User: My target is a tetratricopeptide repeat protein from Cyanobacteriota: MQGDQNCYESHEWNWQLYTKTGNQRMQANLYQEAQQAYQQAVDLAKSLLSQAKHTATHPDAIHVYVVSCHNLADCFLAMGDARQAEAILQQAYTEIIDTMNQSSFSKDLRFEALKALKIASCEMHSFYQQQNQLTSANKVMQDAIASAKVFLAQFQIQQIYP

My starting binder is an antibody Fv: VH: EVQLVESGGGLVQPGGSLRLSCAASGLTLYNSPMSWVRQAPGKGLEWVSVFYYRSYTDNADSVKGRFTISRDNSKNTLYLQMNSLRAEDTAVYYCARETHSGYMDVWGQGTTVTVSS VL: DIQMTQSPSSLSASVGDRVTITCRASQSIYSYLNWYQQKPGKAPKLLIYAASKLQSGVPSRFSGSGSGTDFTLTISSLQPEDFAIYYCQEDLQMSFPVTFGPGTKVDIK

Predicted structure:
Amino acid sequence: MQGDQNCYESHEWNWQLYTKTGNQRMQANLYQEAQQAYQQAVDLAKSLLSQAKHTATHPDAIHVYVVSCHNLADCFLAMGDARQAEAILQQAYTEIIDTMNQSSFSKDLRFEALKALKIASCEMHSFYQQQNQLTSANKVMQDAIASAKVFLAQFQIQQIYP
Amino acid sequence: EVQLVESGGGLVQPGGSLRLSCAASGLTLYNSPMSWVRQAPGKGLEWVSVFYYRSYTDNADSVKGRFTISRDNSKNTLYLQMNSLRAEDTAVYYCARETHSGYMDVWGQGTTVTVSS
Amino acid sequence: DIQMTQSPSSLSASVGDRVTITCRASQSIYSYLNWYQQKPGKAPKLLIYAASKLQSGVPSRFSGSGSGTDFTLTISSLQPEDFAIYYCQEDLQMSFPVTFGPGTKVDIK
């Protein structure tokens, strides 16, 4: 247990370092360097999320992963690479849905994934609107609302996304 | 140490405009969800607006269409542009950092907006 | 929209008293309930998040409990610096306009 905790904290510290590096490079318009740093942050965040799933701890790890994916998407958009931006946004969205719907994961992690779903669906909606893909923008929102309703019904919660 | 410092409050007539600023130190706003929360004299806390990540924003129904939240990453500063001000907008305005779960773990000292004839 | 209520709206207590404040949500919010303390003329300060988790630097006399719709904040032995207004706040993701409770004022008896 102590070794697992130290590993998580060490990876989280490195994640913060790569994220700060990526942000610095983005602000300096050094997009290829920013991409490399953000990709390292995504890889670390994926490892942190895997540990959280396995140990039933650190339910905020889903947010770390989603933020990392969104930073990388932002970087791809700054480089004019809408295809890769879409791919990484979809990757984050798929991970949220998979985490939220896996009944073997802790309730805390699954509910944090629900909280991430609204943000990720709004980011994807904005992306599709900016790409003039209005049908896809609408579908993402409808699919997210439907997924949230199914999840919350398991707990007799009837809140609706706006 | 993480600090948030609001400024830009003052006295303004109904229908007027103000822009509030929230300067951050010890954190980078690029990765931090941020909110404005207000408190009318003798009243409770009311959430006003949020800025998430890259570009997502949302506003309370009471201020939709009149207030705009924005962020300048190069200045590490959050803004609240308040237009068409009304007497009921009179309050102390706080900026706050949200965690990704939505609770507010860092608060500024507040800036006072008075909307009065 | 989620409606939040707090009970009592105010109370008077002596130093050393055990104080319990309740918060109720109009719908289940699982454990997404936070508690804030606000002293006169000061900004709010986070005490408790996720219903029962103590924020770093907050004294251990503060504790939170509850889930679903009913939540409590407890101060085990009231201190002079604890006279303030206490607000609950829901942050379940379905309510983007997060909702604060109306507050509970704790005064000197």
């Amino acid at each position: 247990m102590q070794g697992d905790q130290n590993c998580y904290e060490s990876h989280e510290w490195n994640w913060q370092l790569y994220t700060k590096t990526g942000n610095q490079r983005m602000q300096a318009n050094l997009y290829q360097e920013a991409q490399q740093a953000y990709q390292q942050a995504v890889d670390l965040a994926k490892s942190l999320l895997s540990q959280a799933k396995h140990t039933a701890t650190h339910p905020d790890a889903i947010h770390v992963y989603v933020v990392s994916c969104h930073n990388l998407a932002d970087c791809f958009l700054a480089m004019g690479d809408a295809r890769q931006a879409e791919a990484i946004l979809q990757q984050a969205y798929t991970e949220i849905i998979d985490t939220m719907n896996q009944s073997s994961f802790s309730k805390d992690l699954r509910f944090e994934a629900l909280k991430a779903l609204k943000i990720a669906s709004c980011e994807m909606h904005s992306f599709y609107q900016q790409q003039n893909q209005l049908t896809s923008a609408n579908k993402v929102m409808q699919d997210a609302i439907a997924s949230a309703k199914v999840f919350l019904a398991q707990f007799q919660i009837q809140q609706i996304y706006p | 140490e993480v600090q948030l410092v609001e400024s830009g409050g003052g006295l303004v007539q109904p229908g007027g405009s103000l822009r509030l600023s929230c300067a951050a130190s010890g954190l980078t706003l690029y990765n931090s969800p941020m909110s404005w929360v207000r408190q009318a004299p003798g009243k409770g806390l009311e959430w006003v607006s949020v800025f998430y990540y890259r570009s997502y924003t949302d506003n309370a129904d009471s201020v939709k269409g009149r207030f705009t939240i924005s962020r300048d990453n190069s200045k590490n500063t959050l803004y609240l542009q308040m237009n068409s001000l009304r007497a009921e907008d009179t309050a102390v305005y706080y900026c706050a950092r949200e965690t990704h779960s939505g609770y507010m773990d860092v608060w500024g000292q507040g800036t006072t907006v008075t909307v009065s004839s | 929209d989620i409606q939040m209520t707090q009970s009592p709206s105010s109370l008077s207590a002596s130093v050393g008293d055990r104080v319990t404040i309740t918060c109720r949500a109009s719908q289940s919010i699982y454990s997404y309930l936070n508690w804030y303390q606000q002293k006169p003329g000061k900004a709010p300060k986070l005490l408790i998040y996720a219903a029962s988790k103590l924020q770093s630097g907050v004294p251990s006399r503060f504790s939170g409990s509850g889930s679903g719709t009913d939540f409590t904040l407890t101060i085990s032995s009231l201190q002079p610096e604890d006279f303030a207004i206490y607000y609950c706040q829901e942050d379940l993701q379905m309510s983007f306009p997060v909702t604060f409770g109306p507050g509970t004022k704790v005064d000197i008896k």

How does it sit?

Reply: It lies mostly across helices. Numbering each chain sequentially, the heavy loops cover target Val67 and Ile119 and make polar contacts with target Asp74 and Glu123. The light loops surround target Phe111 and Lys115, while light Met94 reaches target Leu114 and Ala148. All structures and binding effects here are computed, with none tested experimentally.

User: Hypothetically, would heavy Tyr52His + light Met94Phe make binding worse or better?

Reply: Better, by prediction, so this becomes the working design. Light Phe94 keeps target Leu114 and Ala148 and trades Gln159 and Tyr161 for Leu117 and Lys118. Heavy His52 rests on target Ile119 as tyrosine did. The phenyl ring may fill the space between helices better than flexible methionine, though neither replacement is tested alone.

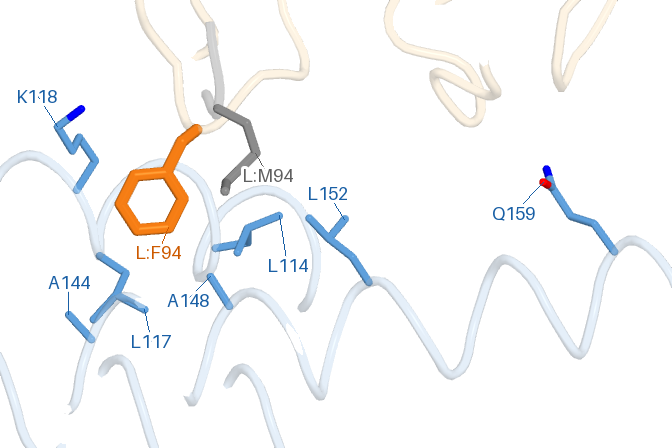
Light Met94Phe, old side chain gray and new orange, with target Leu114, Leu117, Lys118 and Ala148 in blue. These views use one predicted model apiece and draw its polar contacts as dashes; the text goes by what most predictions agree on, which may be fewer bonds.

User: Does heavy Tyr30Arg + heavy Ser101Asp + light Leu92Ile do anything to binding at all?

Reply: Yes, it greatly weakens predicted binding, and the working design stays. Heavy Arg30 turns a hydrogen bond with target Asp74 into a salt bridge. Heavy Asp101 pairs with target Lys115 but puts negative charge beside target Glu112, formerly serine's hydrogen-bond partner. Light 92 moves from target Phe111 to Leu152, and the whole binder shifts. Repulsion is a plausible cause, but this round cannot isolate it.

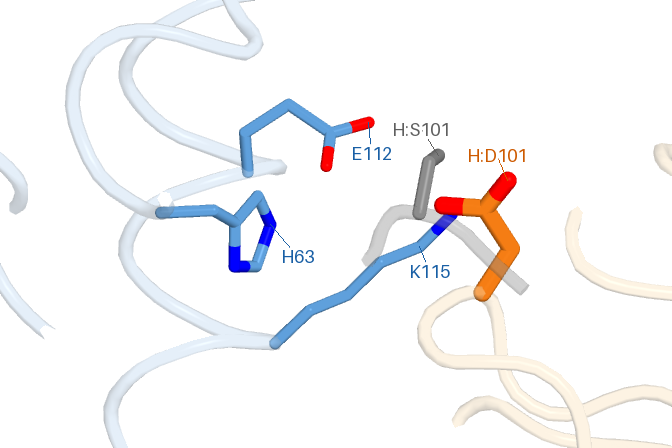
Heavy Ser101Asp with target His63, Glu112 and Lys115.

User: Would heavy Ser55Tyr + light Ser28Asn + light Ser95Trp be considered affinity-maturing?

Reply: No, it erodes predicted affinity and is dropped. Light Trp95 gains a broad patch including target Ile145 and Tyr161, where serine had no stable contact, and light 28 stays unengaged. Heavy Tyr55 leans on target Ser126 but gives up serine's hydrogen bonds to target Glu123. The added packing may not repay the lost polar contacts.

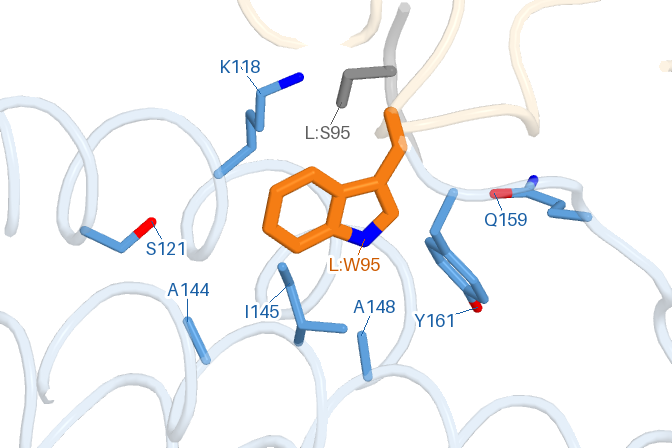
Light Ser95Trp, with the old binder overlaid on the new pose, near target Lys118, Ile145 and Tyr161.

User: How does light Tyr30Trp look for binding?

Reply: Poor; modelled binding deteriorates sharply, so tyrosine stays. Tryptophan retains target Lys107 and Phe111 and adds Phe155, but loses the hydrogen bond to target Asp108. Heavy Ser101 also loses a bond to target Lys115, suggesting that the larger ring disturbs the wider fit.

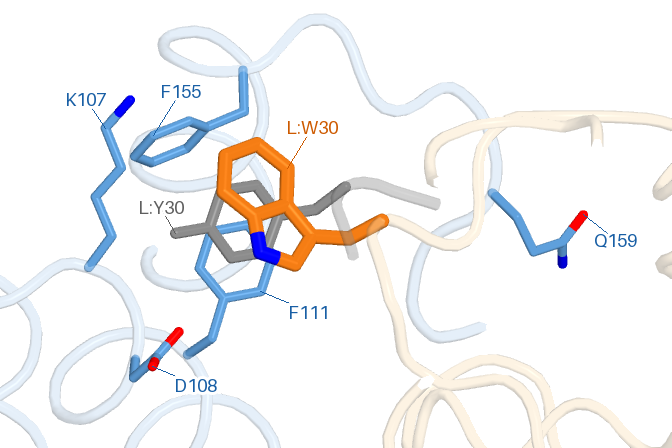
Light Tyr30Trp with target Lys107, Asp108, Phe111 and Phe155.

User: Any binding benefit from heavy His52Val + heavy Ser101Asp + light Phe94Ala?

Reply: None. It's a major predicted liability and is discarded. The binder cannot be placed reliably, so contacts cannot explain the result. Chemically, alanine removes the ring that lay against target Leu114 and Leu117, while aspartate again risks repelling target Glu112.

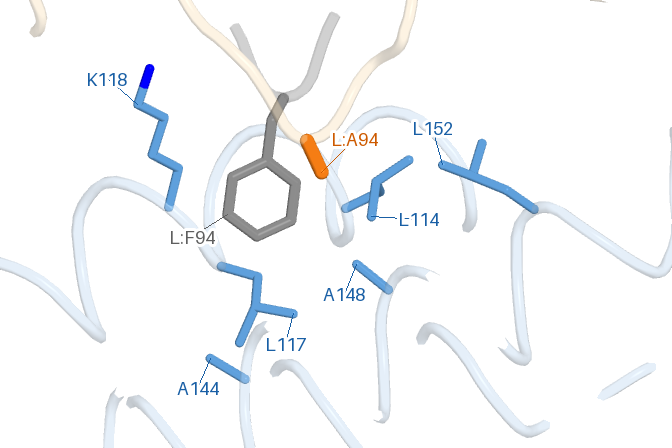
Light Phe94Ala with target Leu114, Leu117, Lys118 and Ala148.

User: I'm deciding whether to order heavy His52Tyr + heavy His100Phe + light Tyr32Glu. Does it bind better or worse than the working design?

Reply: Better; predicted binding improves, and all three carry forward. Light Glu32 gives up tyrosine's contacts with target Phe111 and Glu112 but forms a salt bridge with target Lys115. Heavy Phe100 keeps target His63 and Val67 and adds Ile119, while the restored heavy Tyr52 adds target Cys122. Both charge pairing and fuller hydrophobic packing could contribute.

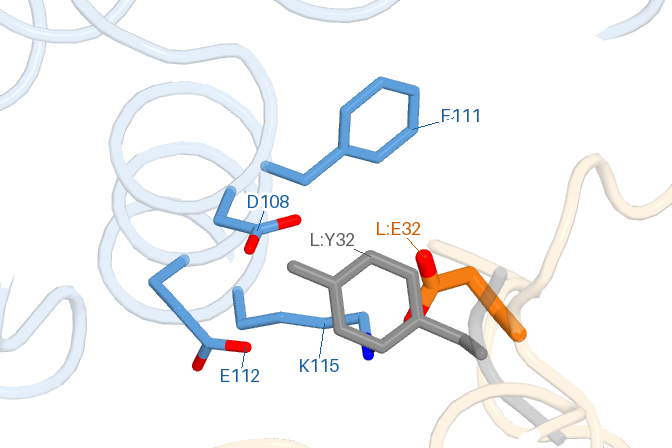
Light Tyr32Glu with target Phe111, Glu112 and Lys115.

User: Would heavy Tyr56Phe make this binder worse or better?

Reply: Neither, by prediction, so the working design keeps tyrosine. Both rings lie against target Cys122, although a backbone hydrogen bond to target Glu123 disappears. The hydroxyl appears dispensable.

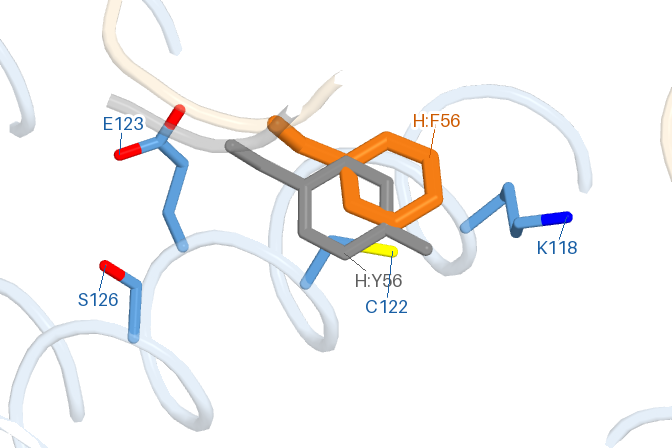
Heavy Tyr56Phe with target Cys122 and Glu123.

User: Does light Tyr30Met affect binding at all?

Reply: Yes, it weakens computed binding and is set aside. Methionine keeps target Phe111 and adds Phe155 and Ile157, while light Ser95 loses target Pro162. As with tryptophan, touching more residues doesn't help; tyrosine's shape may simply fit better.

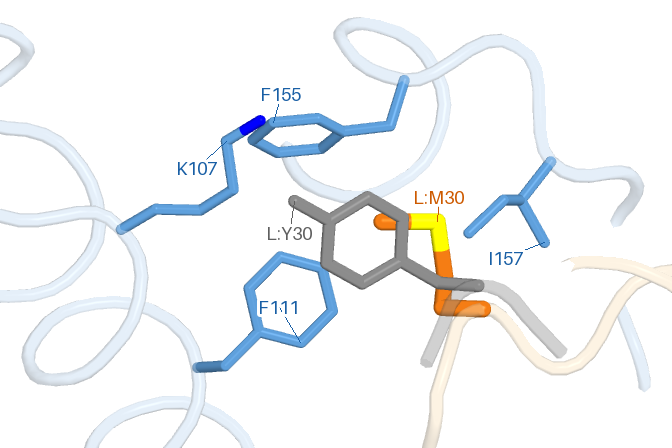
Light Tyr30Met with target Phe111, Phe155 and Ile157.

User: Would heavy Phe100Asn + light Phe94Val count as affinity-maturing?

Reply: No, expected affinity falls, so both phenylalanines stay. Heavy Asn100 loses target Val67. Light Val94 only grazes target Lys118, Ala148 and Leu152, whereas the ring nestled against Leu114, Leu117 and Ile145 as well. Both sites probably prefer large nonpolar side chains, though their shares of the loss are unknown.

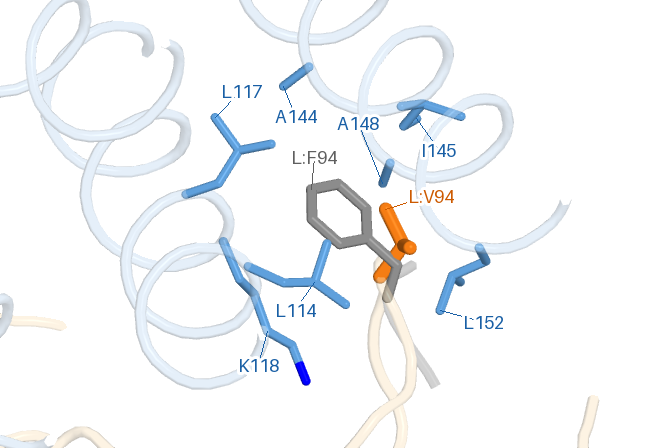
Light Phe94Val with target Leu114, Leu117, Lys118 and Ala148.

User: How does heavy Tyr52Phe + heavy Ser101Thr + light Leu92Tyr look?

Reply: Very poor; predicted binding drops steeply, and the working design stands. Heavy Phe52 preserves the packing on target Ile119 and Cys122. Heavy Thr101 touches target Lys115 but lacks serine's hydrogen bonds to it and to Glu112. Light Tyr92 keeps target Phe111 and swaps Ile157 for Leu152. Extra bulk at either of those two positions may be costly.

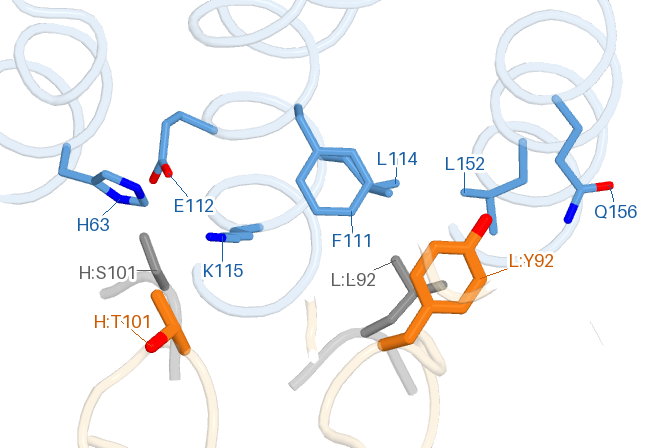
Light Leu92Tyr and heavy Ser101Thr with target Phe111, Glu112, Lys115 and Leu152.

User: Any benefit from heavy Tyr30Leu + heavy Ser55Thr + light Leu92Tyr?

Reply: None. It's a predicted liability and isn't kept. Heavy Leu30 still touches target Asn23 but cannot replace tyrosine's hydrogen bond to target Asp74. Heavy Thr55 merely brushes target Glu123, which serine bonded to. Light Tyr92 gains a hydrogen bond to target Gln156, apparently too little to compensate.

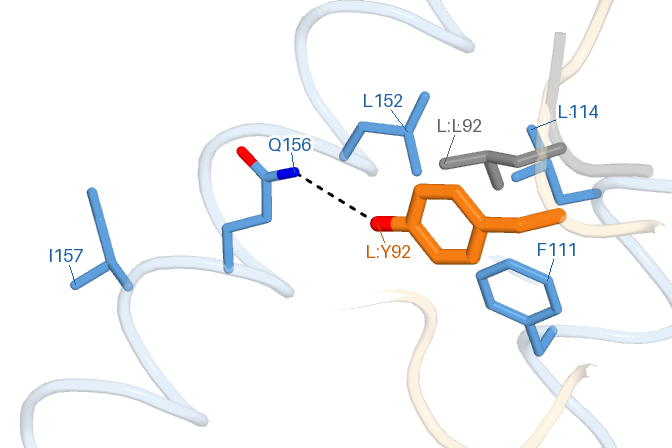
Light Leu92Tyr with target Phe111, Leu152 and Gln156.

User: I'm considering ordering heavy Tyr52Asn. Does it bind better or worse than the working design?

Reply: Neither; it's predicted to be about the same, so tyrosine remains. Asparagine exchanges packing on target Ile119 and Cys122 for a hydrogen bond to target Glu123, perhaps an even trade.

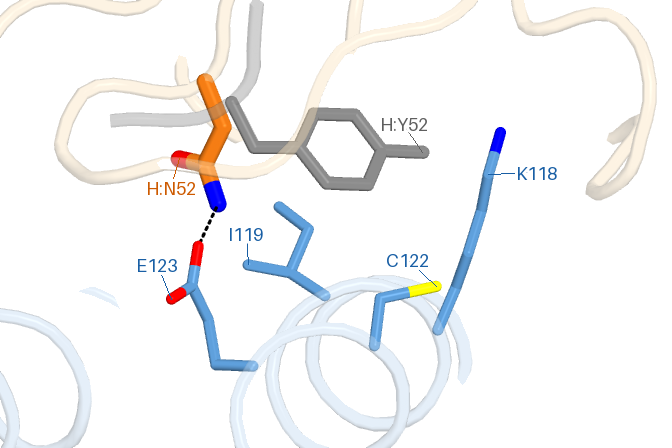
Heavy Tyr52Asn with target Ile119, Cys122 and Glu123.

User: Hypothetically, would light Tyr30Trp + light Glu32Tyr + light Lys53Ala make binding worse or better?

Reply: Much worse, as modelled, so none carries forward. Two salt bridges vanish: light 32 to target Lys115 and light 53 to target Asp108. Both new rings touch target Phe111. Light Trp30 was already very unfavorable alone, so the cost of losing the bridges is uncertain.

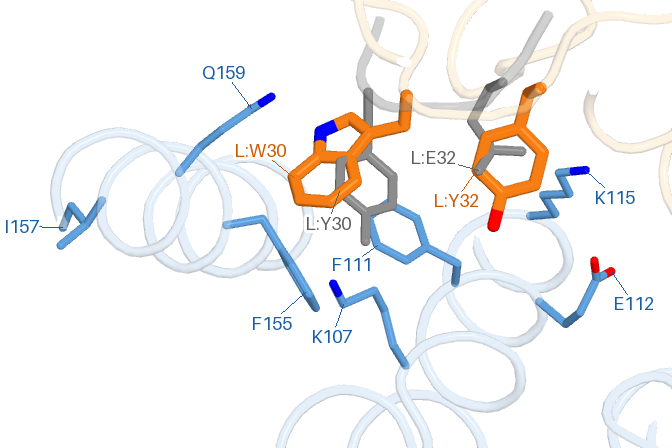
Light Tyr30Trp and light Glu32Tyr with target Lys107, Phe111, Lys115 and Phe155.

User: Does heavy Tyr30Arg alone do anything to binding?

Reply: Yes, it strengthens predicted binding and joins the working design. Tyrosine touched target Asn23 and hydrogen-bonded to target Asp74; arginine forms a salt bridge with that acid, probably a better match. Heavy Tyr53 and Ser55 also gain hydrogen bonds, to target Glu123 and Gln130 respectively. The same replacement was in the unfavorable second round, showing how a combination can hide a useful change.

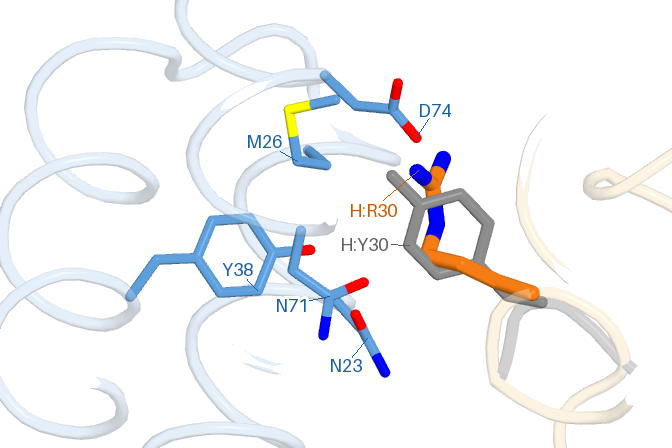
Heavy Tyr30Arg with target Asn23, Asn71 and Asp74.

User: Which design comes out best overall?

Reply: The one carrying heavy Tyr30Arg + heavy His100Phe + light Tyr32Glu + light Met94Phe, predicted to bind far better than the start, with a confidently modelled interface: VH: EVQLVESGGGLVQPGGSLRLSCAASGLTLRNSPMSWVRQAPGKGLEWVSVFYYRSYTDNADSVKGRFTISRDNSKNTLYLQMNSLRAEDTAVYYCARETFSGYMDVWGQGTTVTVSS VL: DIQMTQSPSSLSASVGDRVTITCRASQSIYSELNWYQQKPGKAPKLLIYAASKLQSGVPSRFSGSGSGTDFTLTISSLQPEDFAIYYCQEDLQFSFPVTFGPGTKVDIK

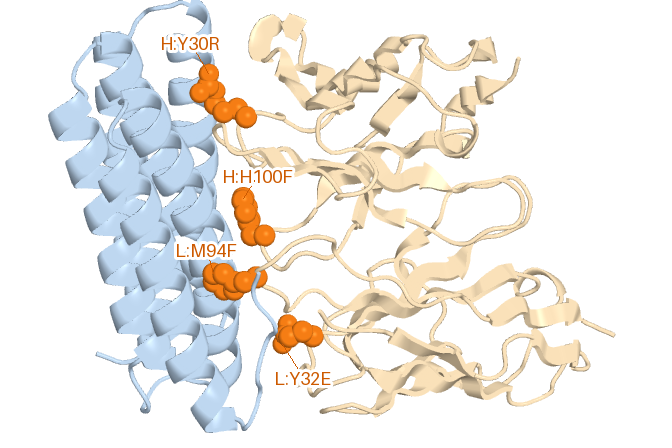
The final complex, target pale blue and binder pale orange, with side chains that differ from the start as orange spheres.

User: What does this target want from a binder?

Reply: The predictions favor large nonpolar rings at two sites: light Phe94 among target Leu114, Leu117 and Ala148, and heavy Phe100 against target Val67 and Ile119. Around them they favor complementary charges, with heavy Arg30 and Arg54 at target Asp74, heavy Arg54 also at target Glu123, and light Glu32 and Asp91 at target Lys115. Of the retained replacements, only heavy Arg30 is supported in isolation.

They also favor keeping light Tyr30 against target Phe111 and, less certainly, light Leu92 and the small hydrogen-bonding serines at heavy 55 and 101. Heavy 52 tolerates asparagine, and heavy 56 phenylalanine. They argue against tryptophan or methionine at light 30 and, from combined replacements only, against shrinking light 94, enlarging those serines, or putting an acid at heavy 101 beside target Glu112.